Student: How does a nanobody grip a site where greasy and aromatic side chains lie among polar groups and exposed backbone? The target is a HigA family addiction module antitoxin from Mailhella.

Target sequence: MIIPQHPGFELGERIQQKGMTMSDFARAIHVSPSRISELVAGKRSLSIDSAYKISQAFNTPMNYWMMKQMEYDIFYKELAESA

Starting nanobody: QVQLQESGGGLVQPGGSLRLSCAASGLTSRILLMGWFRQAPGKEREFVAMIATRFGSTDYADSVKGRFTISRDNGKNTVYLQMDSLKPEDTAVYYCAALTRPGGHPYDPRYWDSWGQGTQVTVSS

This is the structural model for those sequences.
């Protein structure tokens, strides 16, 4: 069982690989800059709408991002409830 | 608040072993992860190992895989780092840390909310 990373970590890396700032990327995909910043920092869960727009930007399947978010959320929810 | 107390650091020859301990007290029921980070002179604090306290799931930095083992004492809030086959590059101050809320990236020390005082590990050739 692997401790998952928030999908925002990979999002931040991929934005950097494109040579863009988070603000530039956010504008390019029509998402607010604050939402992208919060996602990259792991402070916000991906919505279906954001996952779709991000998938289009990186030409990835939509379920790629949503599955990472789900794995993260489920892991920490179960860990917190087991306390 | 969670309080963390490390012990077990010291001086050891290359190839030797040390076992670090970290005892947690306070609001320990809120702990999600416990882990070890290290900081060598002139370097940033870096991830070494972590354990999800209730699940027992572990993860390690690539540089220590196969040599270091993180574990916990069931029934106690004590976490151990068994360090075998020590190398001079393992010389650092080792810090115990606890994470009580999800958020950010657990390999990044900035997202851990409780820290011990640190214990020195020196591997001299």
């Amino acid at each position: 069982m692997i401790i998952p990373q928030h999908p925002g970590f990979e999002l931040g890396e991929r934005i950097q690989q494109k040579g863009m700032t988070m603000s530039d990327f956010a504008r390019a995909i029509h998402v607010s800059p604050s939402r992208i910043s919060e996602l990259v920092a792991g402070k916000r869960s991906l919505s279906i709408d954001s996952a779709y727009k991000i998938s289009q930007a990186f030409n990835t399947p939509m379920n790629y991002w949503m599955m990472k978010q789900m794995e993260y959320d489920i892991f920490y929810k179960e860990l917190a409830e087991s306390a | 608040q969670v309080q963390l107390q490390e012990s077990g650091g010291g001086l050891v020859q290359p190839g030797g072993s040390l076992r670090l301990s970290c005892a947690a007290s306070g609001l320990t029921s809120r702990i999600l992860l416990m882990g070890w980070f290290r900081q060598a002179p002139g370097k940033e604090r870096e991830f070494v190992a972590m354990i999800a306290t209730r699940f027992g799931s572990t993860d390690y930095a690539d540089s220590v895989k196969g040599r270091f083992t993180i574990s916990r004492d069931n029934g106690k809030n004590t976490v151990y780092l068994q360090m075998d086959s020590l190398k001079p590059e393992d010389t650092a101050v080792y810090y115990c840390a606890a994470l009580t809320r999800p958020g950010g990236h657990p390999y990044d020390p900035r997202y851990w909310d409780s820290w011990g005082q640190g214990t020195q590990v020196t591997v001299s050739s």

Tutor: It has to cover nonpolar surface while leaving buried polar groups with hydrogen-bond partners. The structures and binding effects here may be plausible, but all are computed rather than measured. Numbering runs sequentially along each chain, with no antibody scheme. Each design mutates the template, meaning the best binder so far.

Student: What does L32D, in the binder's CDR1, do to the interaction?

Tutor: It is predicted to loosen it. Leucine rests against target L79 and A80, a nonpolar stretch of helix with little to offer a carboxylate. That mismatch is the likely cause, though the mutant has no reliable pose to confirm it.

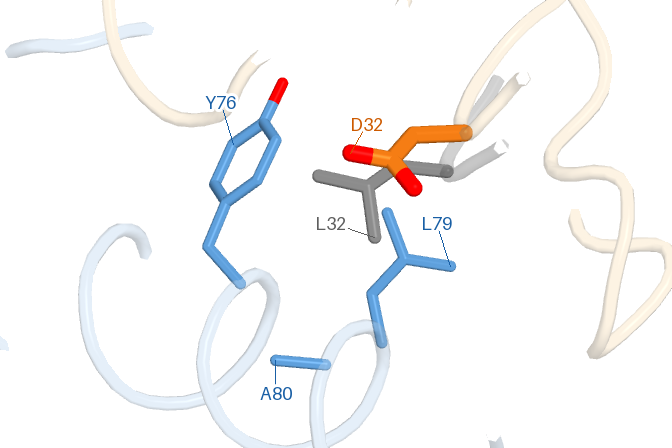
L32D beside target Y76, L79 and A80, with the old side chain gray, the new one orange and target residues blue. Throughout, dashed lines are the polar contacts of just the one model drawn; the discussion ignores those that don't recur across predictions.

Student: Does S57G, in CDR2, make it bind better?

Tutor: No, predicted binding is worse. Serine touches target I3, whereas glycine has no side chain and makes the backbone more flexible. Either could matter, but the mutant's placement is too uncertain to tell.

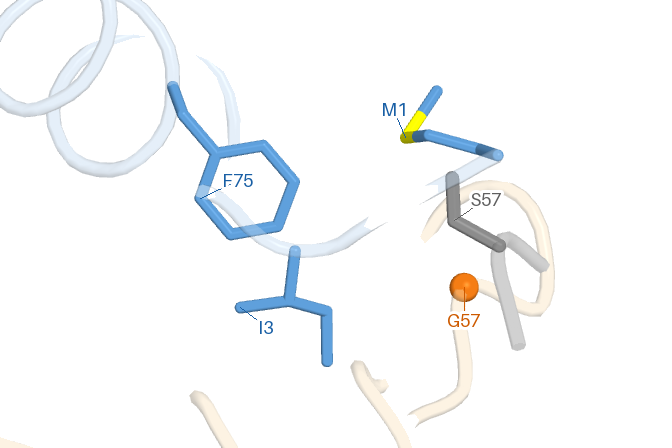
S57G with target M1, I3 and F75.

Student: Say we engineer H105V into CDR3. Gain, loss, or no real change?

Tutor: A predicted loss. Histidine lies against target F9. Valine branches close to the backbone and may fit this spot awkwardly, although without a trustworthy pose that is a guess.

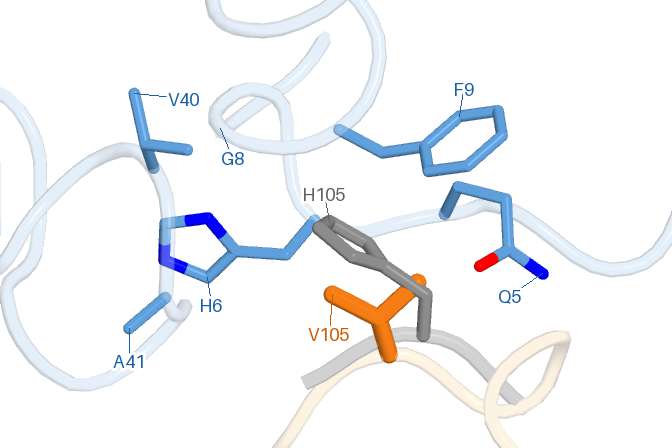
H105V with target Q5, H6, G8, F9, V40 and A41.

Student: What does G104L, next door, do to the interaction?

Tutor: It tightens it in the prediction. Glycine makes backbone hydrogen bonds with target A41 and G42. With leucine, the backbone pairs with target H6 instead, and the side chain nestles among H6, G8, F9, A41 and G42, probably burying surface that glycine leaves uncovered.

Elsewhere, binder L33 reaches target I3, while binder R54, F55 and Y107 lose touch with target A83, F75 and Q5, respectively. G104L enters the template.

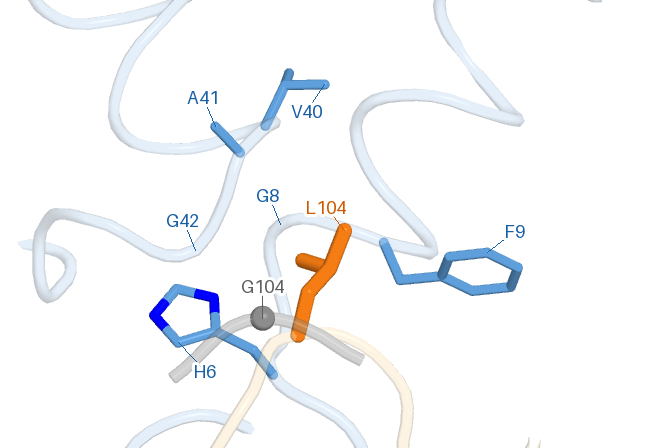
G104L with target H6, G8, F9, V40, A41 and G42.

Student: Does H105A improve binding?

Tutor: No, predicted binding stays about the same. In this template, histidine touches target F9 and hydrogen-bonds to Q5. Alanine keeps only the F9 contact, but binder Y107 regains Q5 and bonds to the backbone of target I3, which may compensate. The ring seems dispensable, and the template stays unchanged.

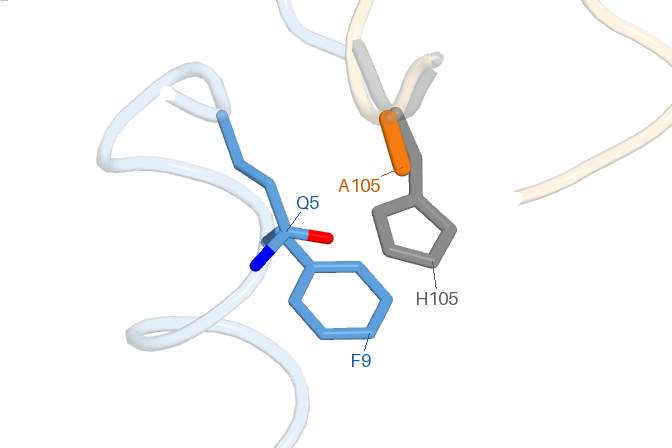
H105A with target Q5 and F9.

Student: And H105S: gain, loss, or no real change?

Tutor: A computed gain, so it is carried forward. Serine gives up the F9 contact in this model, but sits against target Q5 and preserves the hydrogen bond to it. Binder S57 and Y107 also meet target I3 and Q5, respectively. Serine plausibly combines small size with a polar group that alanine and valine lack.

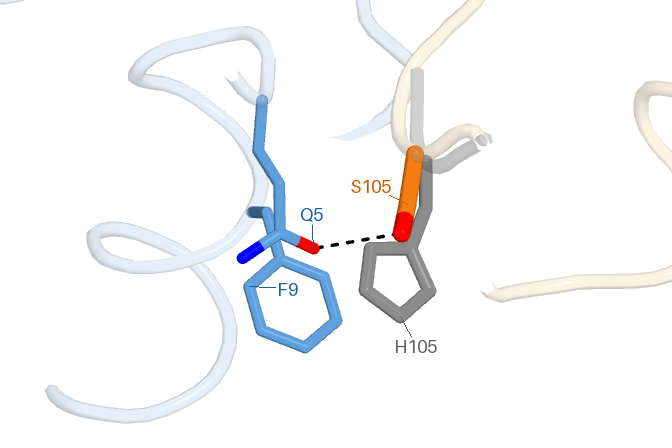
H105S with target Q5 and F9.

Student: What does L32I do to the interaction?

Tutor: Nothing notable; it is predicted to hold. Isoleucine keeps target L79 and trades A80 for Y76, while binder A52 slips off L79. Together with the aspartate result, this suggests that nonpolar character matters more here than exact shape. The template keeps leucine.

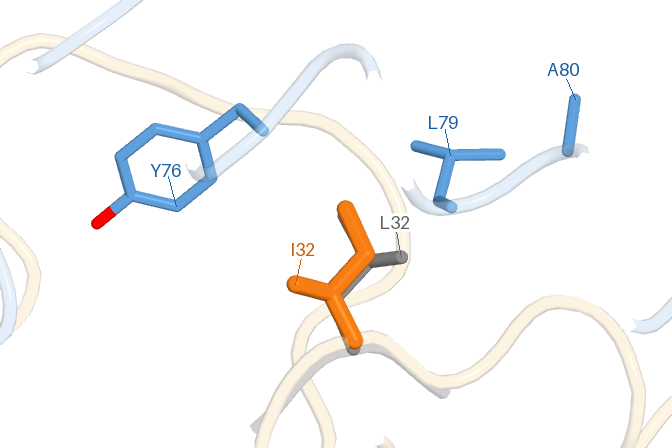
L32I with target Y76, L79 and A80.

Student: Does M50K, in CDR2, make it bind better?

Tutor: No, it is expected to bind far worse. Methionine leans on target I3. Lysine is similarly long and flexible, but its charged tip would be costly to bury beside a hydrocarbon. That remains an inference, since the mutant cannot be placed with confidence.

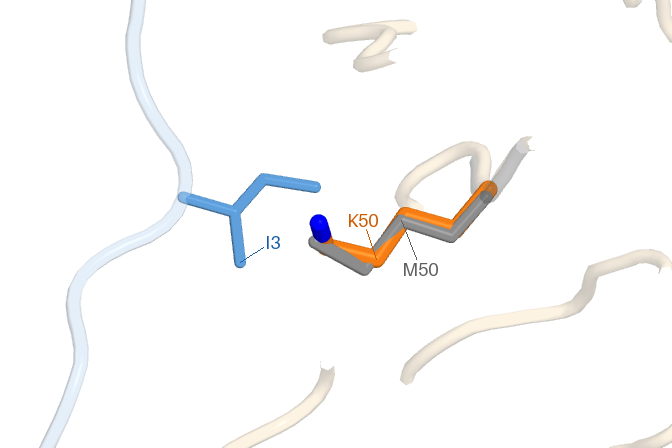
M50K with target I3.

Student: Say we put G103P into CDR3. Gain, loss, or no real change?

Tutor: A predicted gain. Proline retains glycine's backbone hydrogen bond to target Y72 and adds contact with Y76, although binder L104 loses target G42. The proline ring suits an aromatic neighbour and may also steady the loop. G103P joins G104L and H105S in the template.

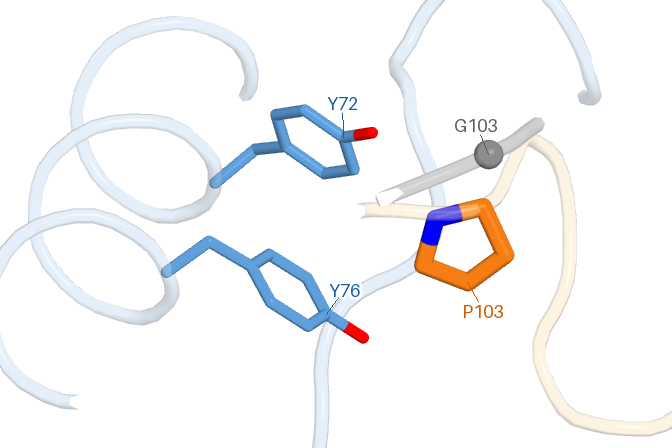
G103P with target Y72 and Y76.

Student: What does L104D do to the interaction?

Tutor: It loosens it greatly in the model. The backbone bond to target H6 survives, but leucine's side-chain contacts with H6, G8, F9 and A41 all vanish. Aspartate has a similar branching pattern, yet its charge probably suits this largely nonpolar niche poorly.

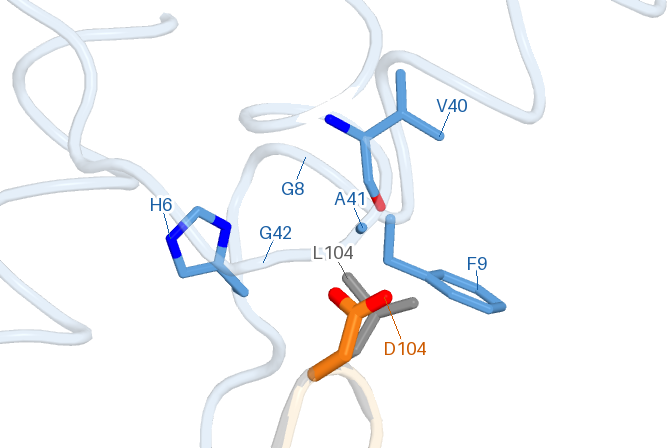
L104D with target H6, G8, F9, V40, A41 and G42.

Student: Does going back to glycine, with L104G, improve binding?

Tutor: No, predicted binding falls sharply. Again the backbone bond to target H6 remains and the packing disappears. No charge is introduced this time, so the loss of leucine's side chain appears costly in itself.

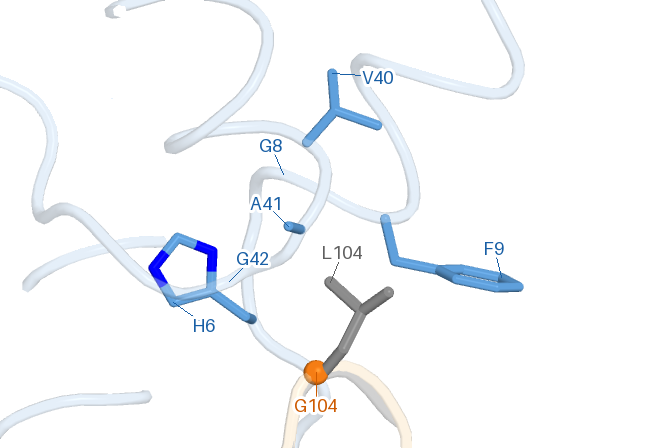
L104G with target H6, G8, F9, V40, A41 and G42.

Student: Gain, loss, or no real change for P103S?

Tutor: A large predicted loss. Serine keeps the backbone bond to target Y72 but, like glycine, misses Y76. Binder L32, F55 and S57 also lose target A80, L79 and I3, respectively. New contacts, from binder L33 to target F75 and binder Y107 to the I3 backbone, do not make up for it. These distant shifts fit the idea that proline helps position the binder.

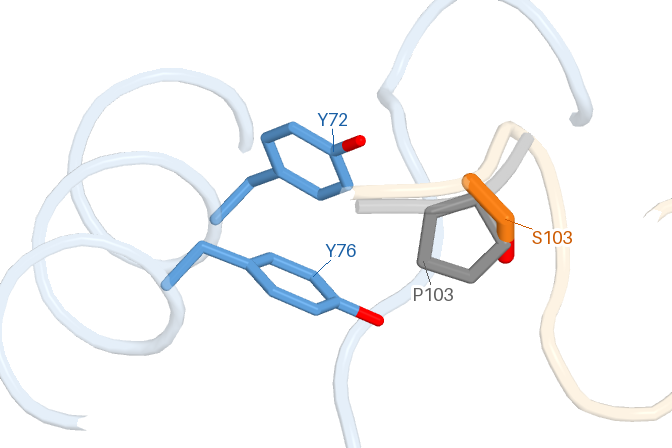
P103S with target Y72 and Y76.

Student: What does P102I, one step earlier in CDR3, do to the interaction?

Tutor: It is predicted to loosen it severely. Isoleucine touches target Y72 and Y76 just as proline does. Binder L104 loses target G8, while binder Y107 gains a bond to the target's I3 backbone. Those changes hardly explain so large a drop; proline's restraint on loop shape may be what is missing.

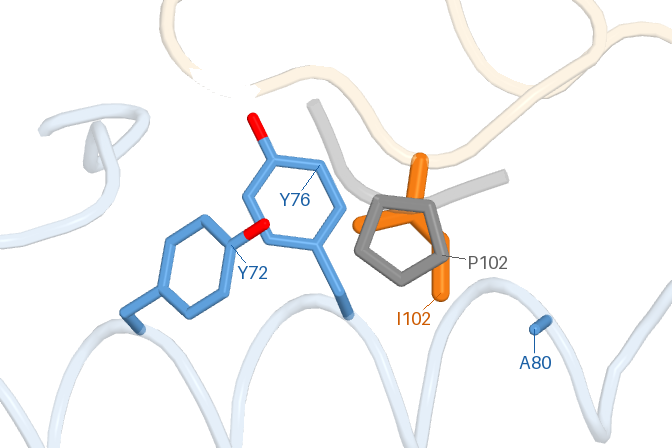
P102I with target Y72, Y76 and A80.

Student: Does L104I make it bind better?

Tutor: No, modelled binding is far worse. Isoleucine keeps the backbone bond to target H6, touches F9 and A41, and picks up G42, but no longer fits against H6 and G8. Since it is leucine's isomer, shape is the likely problem: it branches one carbon nearer the backbone.

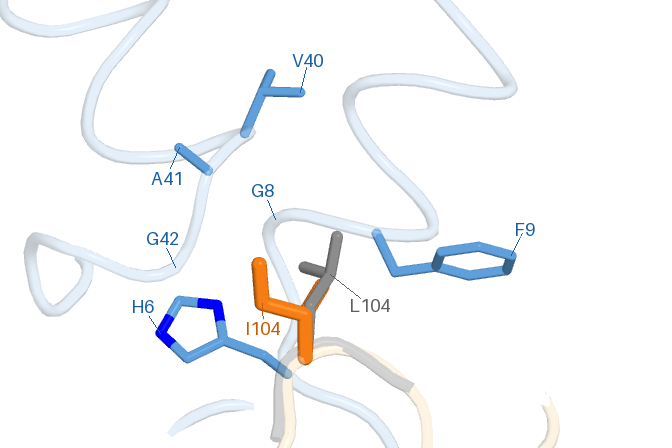
L104I with target H6, G8, F9, V40, A41 and G42.

Student: Say we engineer P106L into CDR3. Gain, loss, or no real change?

Tutor: A large loss, by prediction. Proline rests on target Q5. Leucine keeps that contact, reaches I3 and adds a backbone hydrogen bond to Q5. Binder P102 also gains a backbone bond to target Y72, while binder S105 stops packing against Q5. The contacts do not account for the decline, so here too proline may be holding the loop's shape.

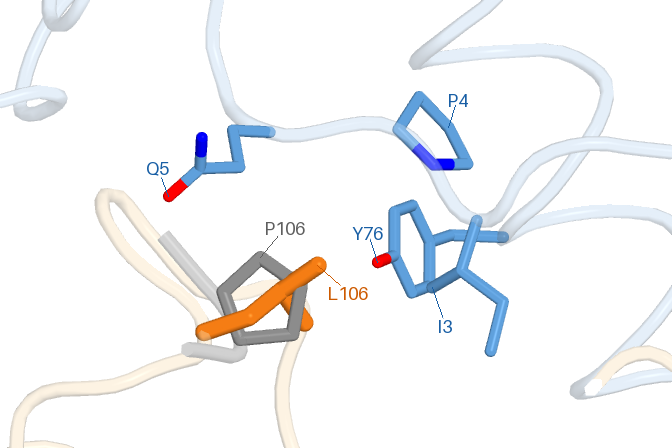
P106L with target I3, P4, Q5 and Y76.

Student: What does L104V do to the interaction?

Tutor: It is predicted to loosen it, though less than isoleucine does. Valine keeps the backbone bond to target H6, but its side chain reaches only F9, losing H6, G8 and A41. It is probably too short to replace leucine. Why it fares better than isoleucine is unclear from the contacts.

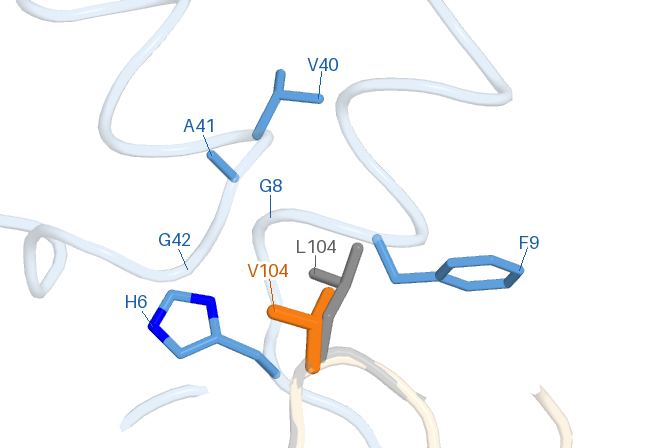
L104V with target H6, G8, F9, V40, A41 and G42.

Student: Which design is best overall?

Tutor: The template carrying G103P, G104L and H105S. Its predicted binding is far better than the starting nanobody's, and its interface is modelled with confidence.

Final sequence: QVQLQESGGGLVQPGGSLRLSCAASGLTSRILLMGWFRQAPGKEREFVAMIATRFGSTDYADSVKGRFTISRDNGKNTVYLQMDSLKPEDTAVYYCAALTRPPLSPYDPRYWDSWGQGTQVTVSS

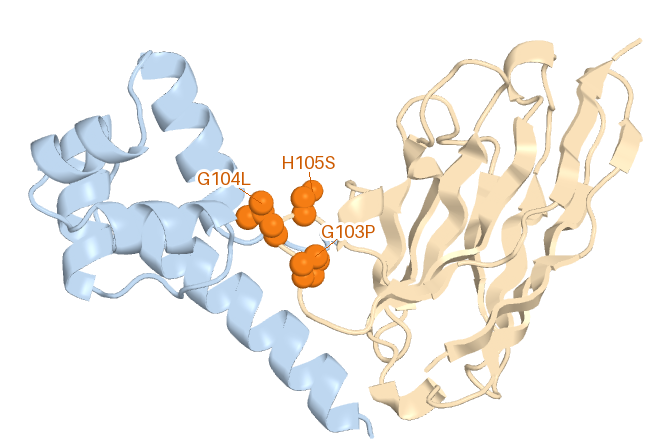
The final complex, with the target pale blue, the binder pale orange and side chains that differ from the start as orange spheres.

Student: So what does this target want from a binder?

Tutor: The predictions favor a precisely shaped CDR3. Leucine at binder position 104 fills the niche formed by target H6, G8, F9 and A41 while its backbone bonds to H6. Prolines at binder positions 102 and 103 meet target Y72 and Y76, and another at 106 meets Q5. At binder position 105, a small side chain that hydrogen-bonds to target Q5 does best.

Around that loop, the predictions favor leucine or isoleucine at binder position 32 against target L79, and keeping binder M50 and S57 against target I3. Binder A52, R54 and F55 also cover L79, but go untested.

They argue against charge at binder positions 32, 50 and 104, glycine at 57 or 104, valine or isoleucine at 104, valine at 105, and replacing any of those prolines, even when the replacement makes extra contacts.